Client: The target is a RinA family phage transcriptional regulator from Actinomycetes.

Target sequence: MNDHPIWDYFDYRKAAIGVLQDYATQAVILQQGDGYANELKASLTSIGSPRFDGLPRGNNRHAGEARVCSILDNLDALKARNQKAQAYMDWFNPAWESLSDDDRLVLEVFFLDDLSAEDAAVKVAEHFYVERKTAFAKKQRALARFARLLFGRD

Starting binder sequence: SLEALRERIVSLLRAGQPARAFEAFRSSDISYDEGFEVLMEAAKEAGLSPEVEEEFARLLEEELDED

The two are predicted to dock like this:
């Protein structure tokens, strides 16, 4: 096994790519979590409303209780997912905000703007007045610096 | 072609020629991003001797240096 520090860079680089790819999912979980919670809470209010149309009561009462239990179970699961996503963002954000503006822009374009790698490279190359090959090199440099912030702390 | 590049880089690294491995990566007609991944994976596969490892690390720092 190689002990040279460069091998930590190899491992951390791949991990940082995964973190950037997961960021969009975590942000969506937090956004949807508020919407889902409100929708589930509205469903609880709807279940409690009296129905005037004379529907049978026996099975409706038990179906209503089962539906309430299901909704509360879903709210508990949603809270757990939101807490995990918030912990992820609490860890991600300090590293992200420590990047230079240039490094952050490069990583945003390559990983967060939902572009193909080729389209991202064109955009970065145009922004910095460099060739597309240099845009990809800027990606690798920004990844190295971000990986050190996420995992190296030193 | 990715396979061909990988095999060439592994061969050059095992032959103690990391500078030539970097030249093979740089001169390939493969996109920089894919070629860089191949270079890094080939280095892990090759199992670098200490002398080759030091030179590879120097070359990598040079490659990642800002223009």
């Amino acid at each position: 096994m190689n002990d040279h520090p460069i091998w930590d860079y190899f491992d951390y680089r791949k991990a940082a790519i995964g973190v950037l790819q997961d960021y969009a999912t975590q942000a969506v979980i937090l956004q949807q979590g508020d919407g889902y919670a409100n929708e589930l809470k509205a469903s609880l209010t709807s279940i409690g409303s009296p129905r005037f149309d004379g529907l049978p009561r026996g099975n409706n009462r038990h179906a209503g209780e089962a539906r309430v239990c299901s909704i509360l179970d879903n709210l508990d699961a949603l809270k757990a997912r939101n807490q995990k996503a918030q912990a992820y963002m609490d860890w991600f954000n300090p590293a992200w905000e420590s990047l230079s503006d240039d490094d952050r822009l490069v990583l945003e374009v390559f990983f967060l703007d939902d572009l193909s790698a080729e389209d991202a490279a064109v955009k970065v190359a145009e922004h910095f007045y460099v060739e597309r090959k240099t845009a990809f090199a800027k990606k690798q440099r920004a990844l190295a610096r971000f990986a050190r912030l996420l995992f190296g702390r030193d | 072609s990715l396979e061909a590049l990988r095999e060439r880089i592994v061969s050059l690294l095992r032959a103690g020629q990391p500078a030539r491995a970097f030249e093979a990566f740089r001169s390939s007609d493969i996109s920089y991003d894919e070629g860089f991944e191949v270079l890094m994976e080939a280095a892990k596969e090759a199992g670098l001797s200490p002398e080759v490892e030091e030179e590879f690390a120097r070359l990598l720092e040079e490659e990642l240096d800002e223009d």

Consultant: Every structure here is modelled, so read each effect on binding as a prediction, not a measurement.

Client: The first step is E37D, in the binder's third helix, where E37 forms a salt bridge with the target's R13. True or false: it strengthens predicted binding.

Consultant: False; predicted binding is essentially unchanged. D37 still pairs with R13, so the shorter acid seems sufficient here, and the binder's K44 gains contact with the target's F10. The parent sequence, meaning the best design so far, stays as it is.

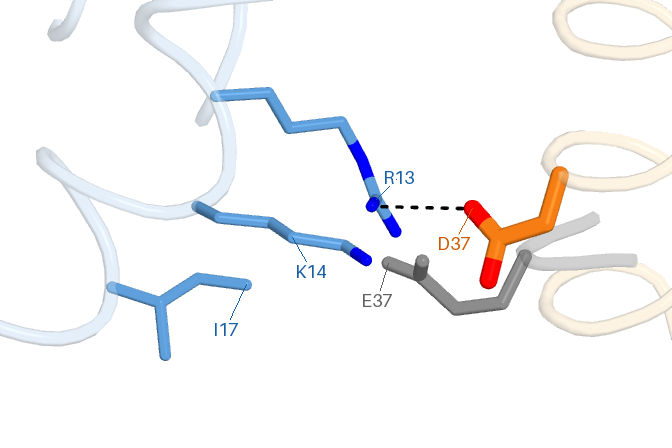
E37D near the target's R13, K14 and I17, with the old side chain gray, the new one orange and target residues blue. The close-ups each come from a single predicted structure, whose polar contacts are dashed; some don't hold up in repeat predictions, and the text doesn't count them.

Client: The binder's loop residue L48 rests against the target's W7. If I order L48I, should I expect better or worse binding?

Consultant: Neither, the prediction is about the same. I48 has no lasting contact with the target, which suggests that this touch on W7 contributes little. L48 stays.

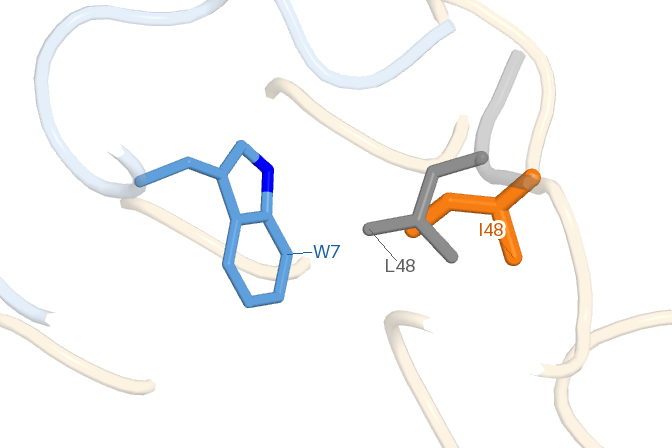
L48I beside the target's W7.

Client: In the binder's second helix, R26 makes a backbone hydrogen bond to the target's K133; in its fourth, E63 grazes the target's R141. Is the binder improved by R26D and E63W together?

Consultant: It appears so, and by a large predicted margin. D26 keeps the backbone bond, while W63 lies against the target's A137, Q140 and R141 and makes a backbone hydrogen bond to R141. The broad ring plausibly covers surface that glutamate left open, and an acid may suit the neighbourhood of K133 better than arginine. Neither substitution can be credited separately, and both enter the parent sequence.

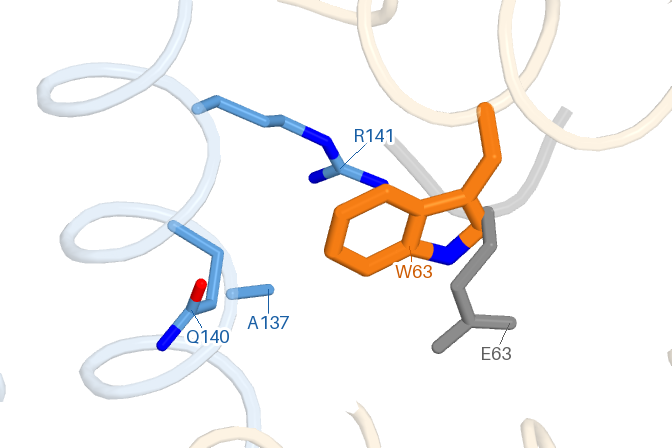
E63W with the target's A137, Q140 and R141.

Client: In this parent sequence, E37 forms salt bridges with both R13 and K14 of the target. Characterise the predicted effect of E37D now.

Consultant: Unfavourable: modelled binding suffers. D37 holds R13 but loses K14. Aspartate is one carbon shorter, which probably matters now that there is a second partner to reach. The same substitution can fare differently in a new background, and E37 stays.

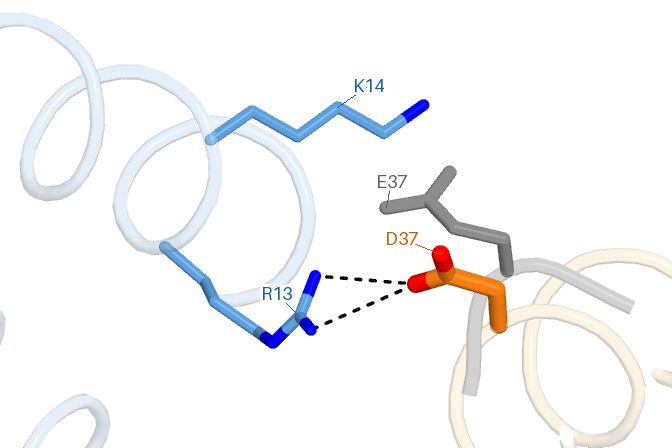
E37D with the target's R13 and K14.

Client: The binder's D33, in helix three, touches the target's F136, forms a salt bridge with K139 and hydrogen-bonds to Q140. Its E61, in helix four, has no regular target contact. Would D33I with E61G be a step backward?

Consultant: Yes, predicted binding worsens greatly, and the complex has no reliable modelled arrangement from which to read contacts. Isoleucine cannot supply aspartate's polar interactions, and glycine tends to destabilise helices, so either could be responsible. Both are dropped.

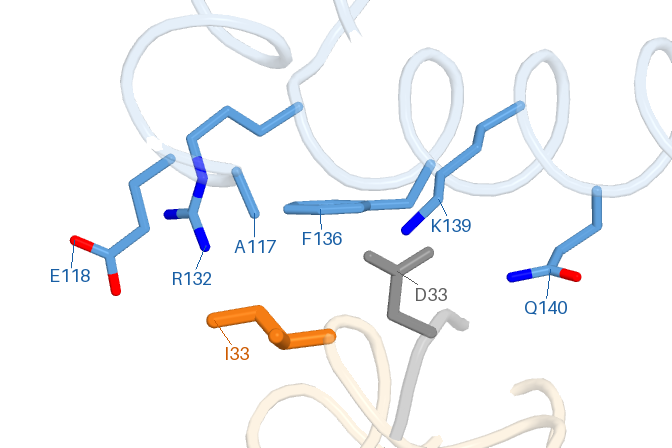
D33I, with target residues including F136, K139 and Q140.

Client: Take the binder's E61 alone, still without a regular partner on the target. Could E61A cost some predicted grip?

Consultant: No, the modelled grip stays as before, and so does the parent sequence. A61 makes no lasting contact either. The glutamate looks dispensable, which casts suspicion on D33I in the previous step, although alanine favours helices and so does not clear glycine.

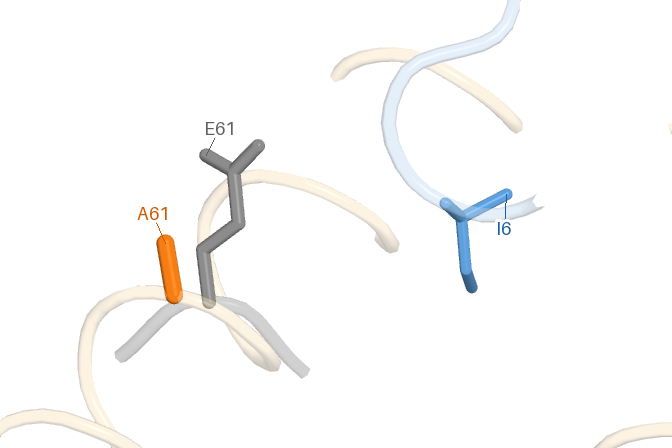
E61A and the target's I6.

Client: The binder's F36, in helix three, sits against the target's Q140. True or false: F36E strengthens predicted binding.

Consultant: False; it gets much weaker in the prediction. E36 does hydrogen-bond to the target's Y9, pair with R13 and touch F10 and Q140. However, the binder's S31 and D33 lose their packing against the target's F136, and D33 also against K139. Burying a charge beside aromatic rings probably costs more than the new bonds repay. F36 is retained.

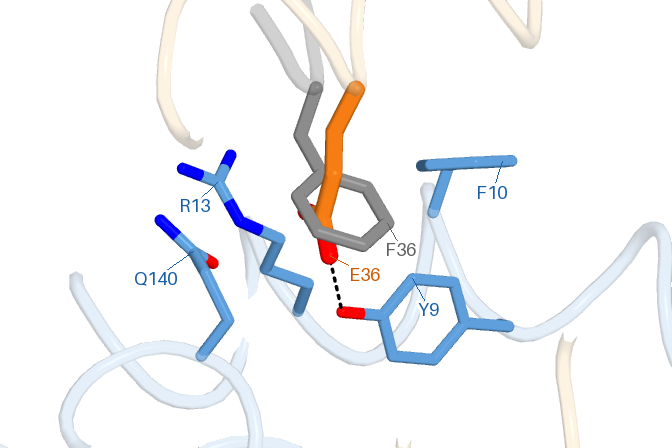
F36E among the target's Y9, F10, R13 and Q140.

Client: The binder's S31, in the loop before helix three, touches the target's F136. Is S31N worth ordering for better predicted binding, or is it worse?

Consultant: Better; predicted binding improves, and N31 joins the parent sequence. It touches the same F136, so the contacts do not explain the gain. A small amide may fit the ring more closely or steady the start of the helix.

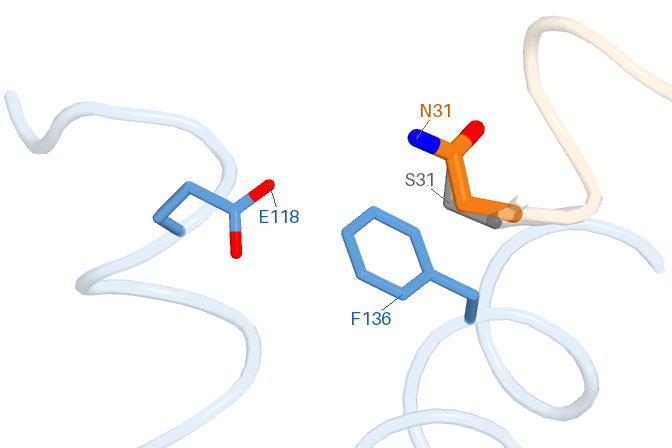
S31N with the target's E118 and F136.

Client: Next door, the binder's Y32 lies against the target's K133, F136 and A137. Is the binder improved by Y32E?

Consultant: It appears not; predicted binding worsens sharply. E32 gains a salt bridge with K133 and still touches F136 and A137. An exposed ion pair is probably poor compensation for the broad surface of an aromatic ring. Y32 stays.

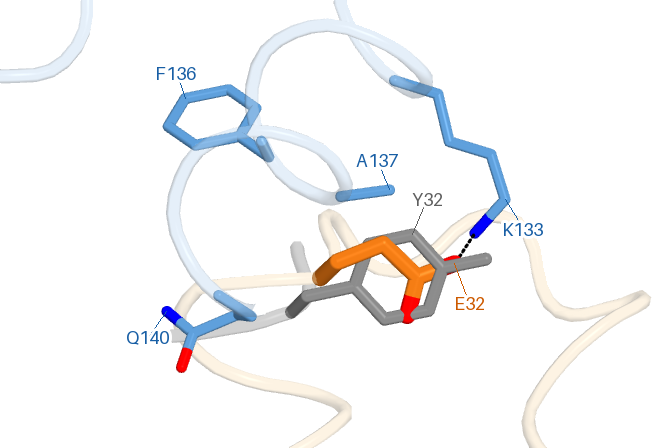
Y32E with the target's K133, F136, A137 and Q140.

Client: The binder's K44, in helix three, has no persistent target contact in the current parent sequence. How would you characterise K44Q?

Consultant: Neutral: predicted binding is about the same. Q44 settles against the target's W7, but that contact seems to add little, and the substitution is not carried forward.

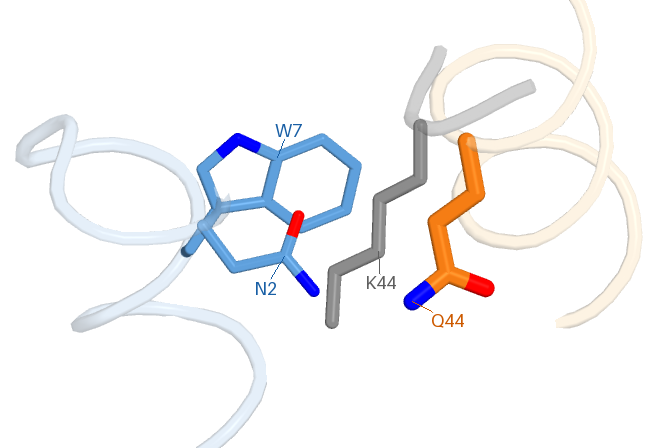
K44Q near the target's N2 and W7.

Client: The binder's L60, in helix four, nestles against the target's I6, Y9 and F10. Would L60I be a step backward?

Consultant: Yes, modelled binding worsens. I60 reaches only I6, and the binder's W63 loses its packing against the target's R141. Isoleucine branches closer to the backbone than leucine and likely cannot extend to the aromatic rings, so equal size does not ensure equal fit. L60 stays.

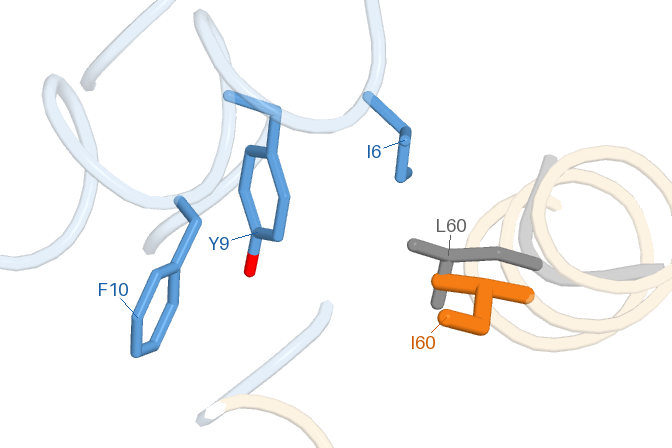
L60I with the target's I6, Y9 and F10.

Client: Back to the binder's F36, which now contacts the target's Y9 and Q140. Could F36I loosen the predicted grip?

Consultant: No, the modelled grip tightens. I36 touches Y9, R13 and Q140. Nearby, the binder's E37 gains the target's F10 and its M40 gains W7 and Y9, although L60 loses F10. A compact nonpolar side chain may let this helix settle closer without burying a charge as glutamate would. I36 enters the parent sequence.

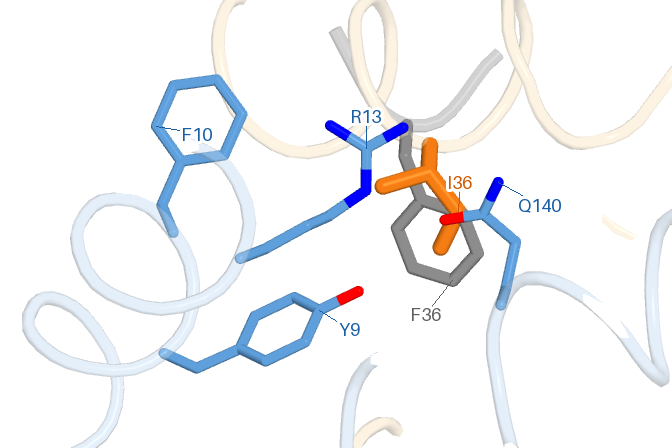
F36I among the target's Y9, F10, R13 and Q140.

Client: The binder's E53, in helix four, touches the target's H4 and hydrogen-bonds to W7. True or false: E53L strengthens predicted binding.

Consultant: False; the prediction is essentially unchanged. L53 rests against both H4 and W7, so nonpolar contact may roughly offset the lost hydrogen bond. The parent sequence keeps E53.

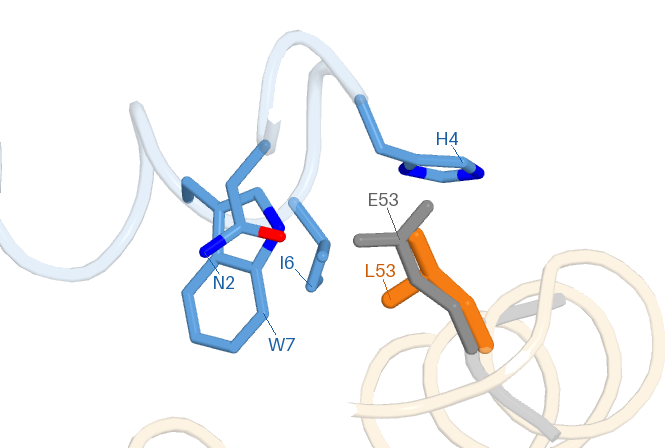
E53L with the target's N2, H4, I6 and W7.

Client: The binder's E41, in helix three, only brushes the target's F10, while L60 contacts I6 and Y9. Should I expect an E41Q and L60F variant to bind better or worse?

Consultant: Worse; predicted binding drops, and neither is kept. Q41 has no lasting contact, and F60 trades Y9 for F10 while keeping I6. The binder's I36 and M40 also lose Y9. The larger ring may crowd the packing around that tyrosine, though its effect cannot be separated from that of E41Q.

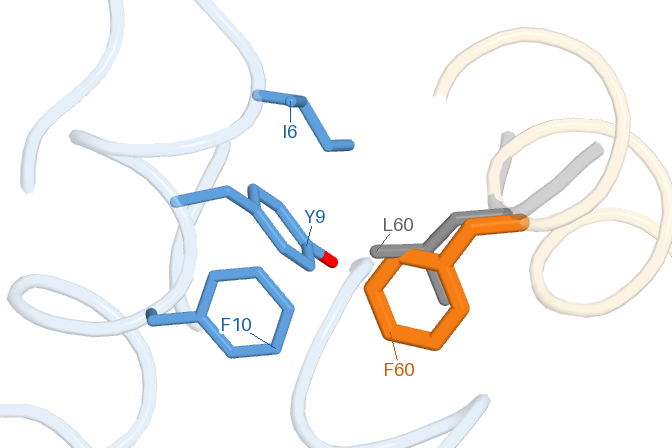
L60F with the target's I6, Y9 and F10.

Client: The binder's L64, in helix four, touches the target's Y9 and A144 and makes a backbone hydrogen bond to R145. Its E66, in the tail, lies against the target's R141 in a salt bridge. Is the binder improved by L64W with E66Y?

Consultant: It appears not; predicted binding is far worse. W64 keeps leucine's contacts and adds I6 and R141, but the binder's I36, M40 and L60 all lose Y9. Y66 touches R141 without the salt bridge. Crowding, lost charge pairing or both could be responsible, and both substitutions are dropped.

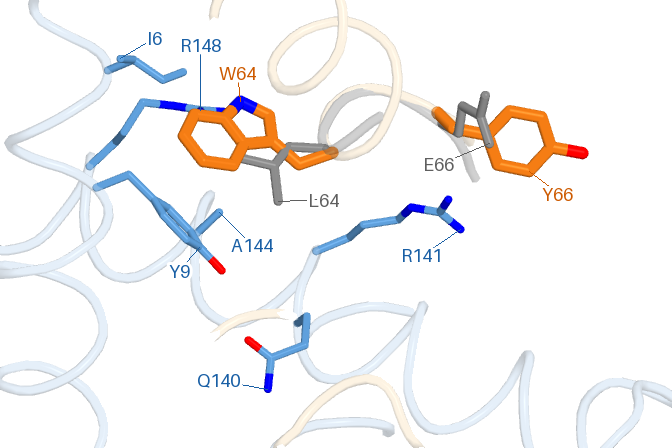
L64W and E66Y, with target residues including I6, Y9, R141 and A144.

Client: The binder's D65, at the end of helix four, has only glancing contact with the target's R145 and R148. Characterise the effect of D65Q.

Consultant: Neutral: modelled binding is about the same. Q65 just skims R145, so the acid was probably too loosely engaged for its charge to matter much. D65 stays.

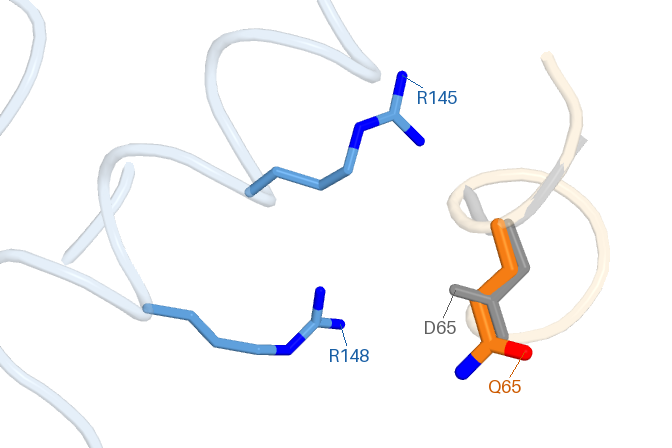
D65Q near the target's R145 and R148.

Client: The binder's N31 rests on the target's F136. Would N31M be a step backward?

Consultant: Yes, predicted binding worsens, so N31 stays. M31 still touches F136, and the contacts offer no clear explanation. Since asparagine outdoes both serine and methionine, its particular shape and polarity may suit this loop.

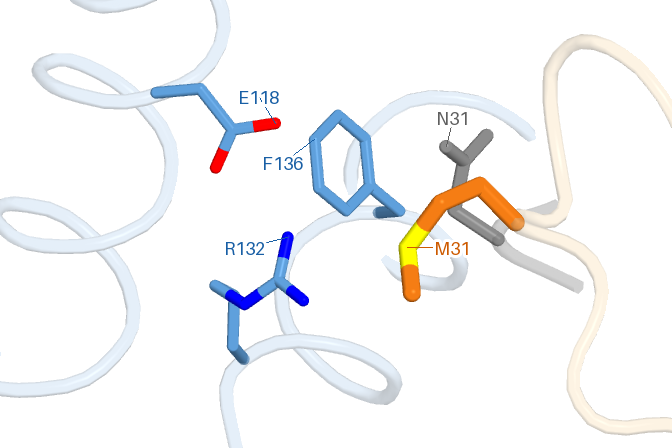
N31M with the target's E118, R132 and F136.

Client: The binder's E53 still engages the target's H4 and W7, and L64 its Y9, A144 and R145. Could E53L with L64R cost some predicted grip?

Consultant: Yes, the modelled grip loosens greatly. L53 touches H4 and W7 as it did alone, when it made little difference, so L64R is the likely cause. R64 keeps leucine's contacts and hydrogen-bonds to Y9, but brings a positive charge close to the target's R148, which probably repels it. The binder's I36 and M40 also lose Y9. Neither substitution is kept.

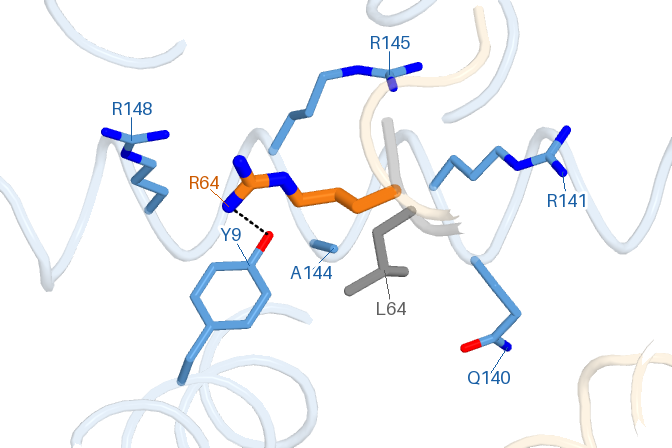
L64R with target residues including Y9, A144, R145 and R148.

Client: Which design comes out best overall?

Consultant: The one carrying R26D, S31N, F36I and E63W. It is predicted to bind far better than the starting binder, with a confidently modelled interface.

Final sequence: SLEALRERIVSLLRAGQPARAFEAFDSSDINYDEGIEVLMEAAKEAGLSPEVEEEFARLLEEWLDED

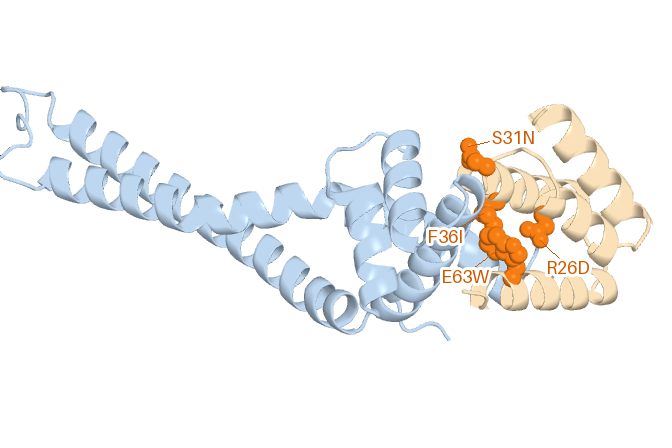
The final complex, with the target pale blue, the binder pale orange and side chains that differ from the start shown as orange spheres.

Client: What does this target want from a binder?

Consultant: The predictions favour well-fitted nonpolar side chains over the target's I6, W7, Y9 and F10. On the binder, that means a compact isoleucine at 36 and leucines at 60 and 64, with M40 alongside. Several weaker variants lose packing against Y9.

Along the target helix running from K133 to R145, they favour the binder's aromatic Y32, with the small polar N31 beside it, and W63, whose predicted gain is shared with D26. Acids belong where they reach the target's basic residues: E37 for R13 and, on less direct evidence, D33 for K139 and E66 for R141. Binder positions 44, 48, 53, 61 and 65 tolerate the single substitutions tried, without gain.

The predictions argue against acids at binder positions 32 and 36, a shorter acid at 37, methionine at 31, isoleucine at 60 and a positive charge at 64. Large rings at 60 and 64 are also suspect, though each comes paired with another substitution. Above all, they favour preserving the existing fit, since an added salt bridge or extra contact can come with much weaker predicted binding.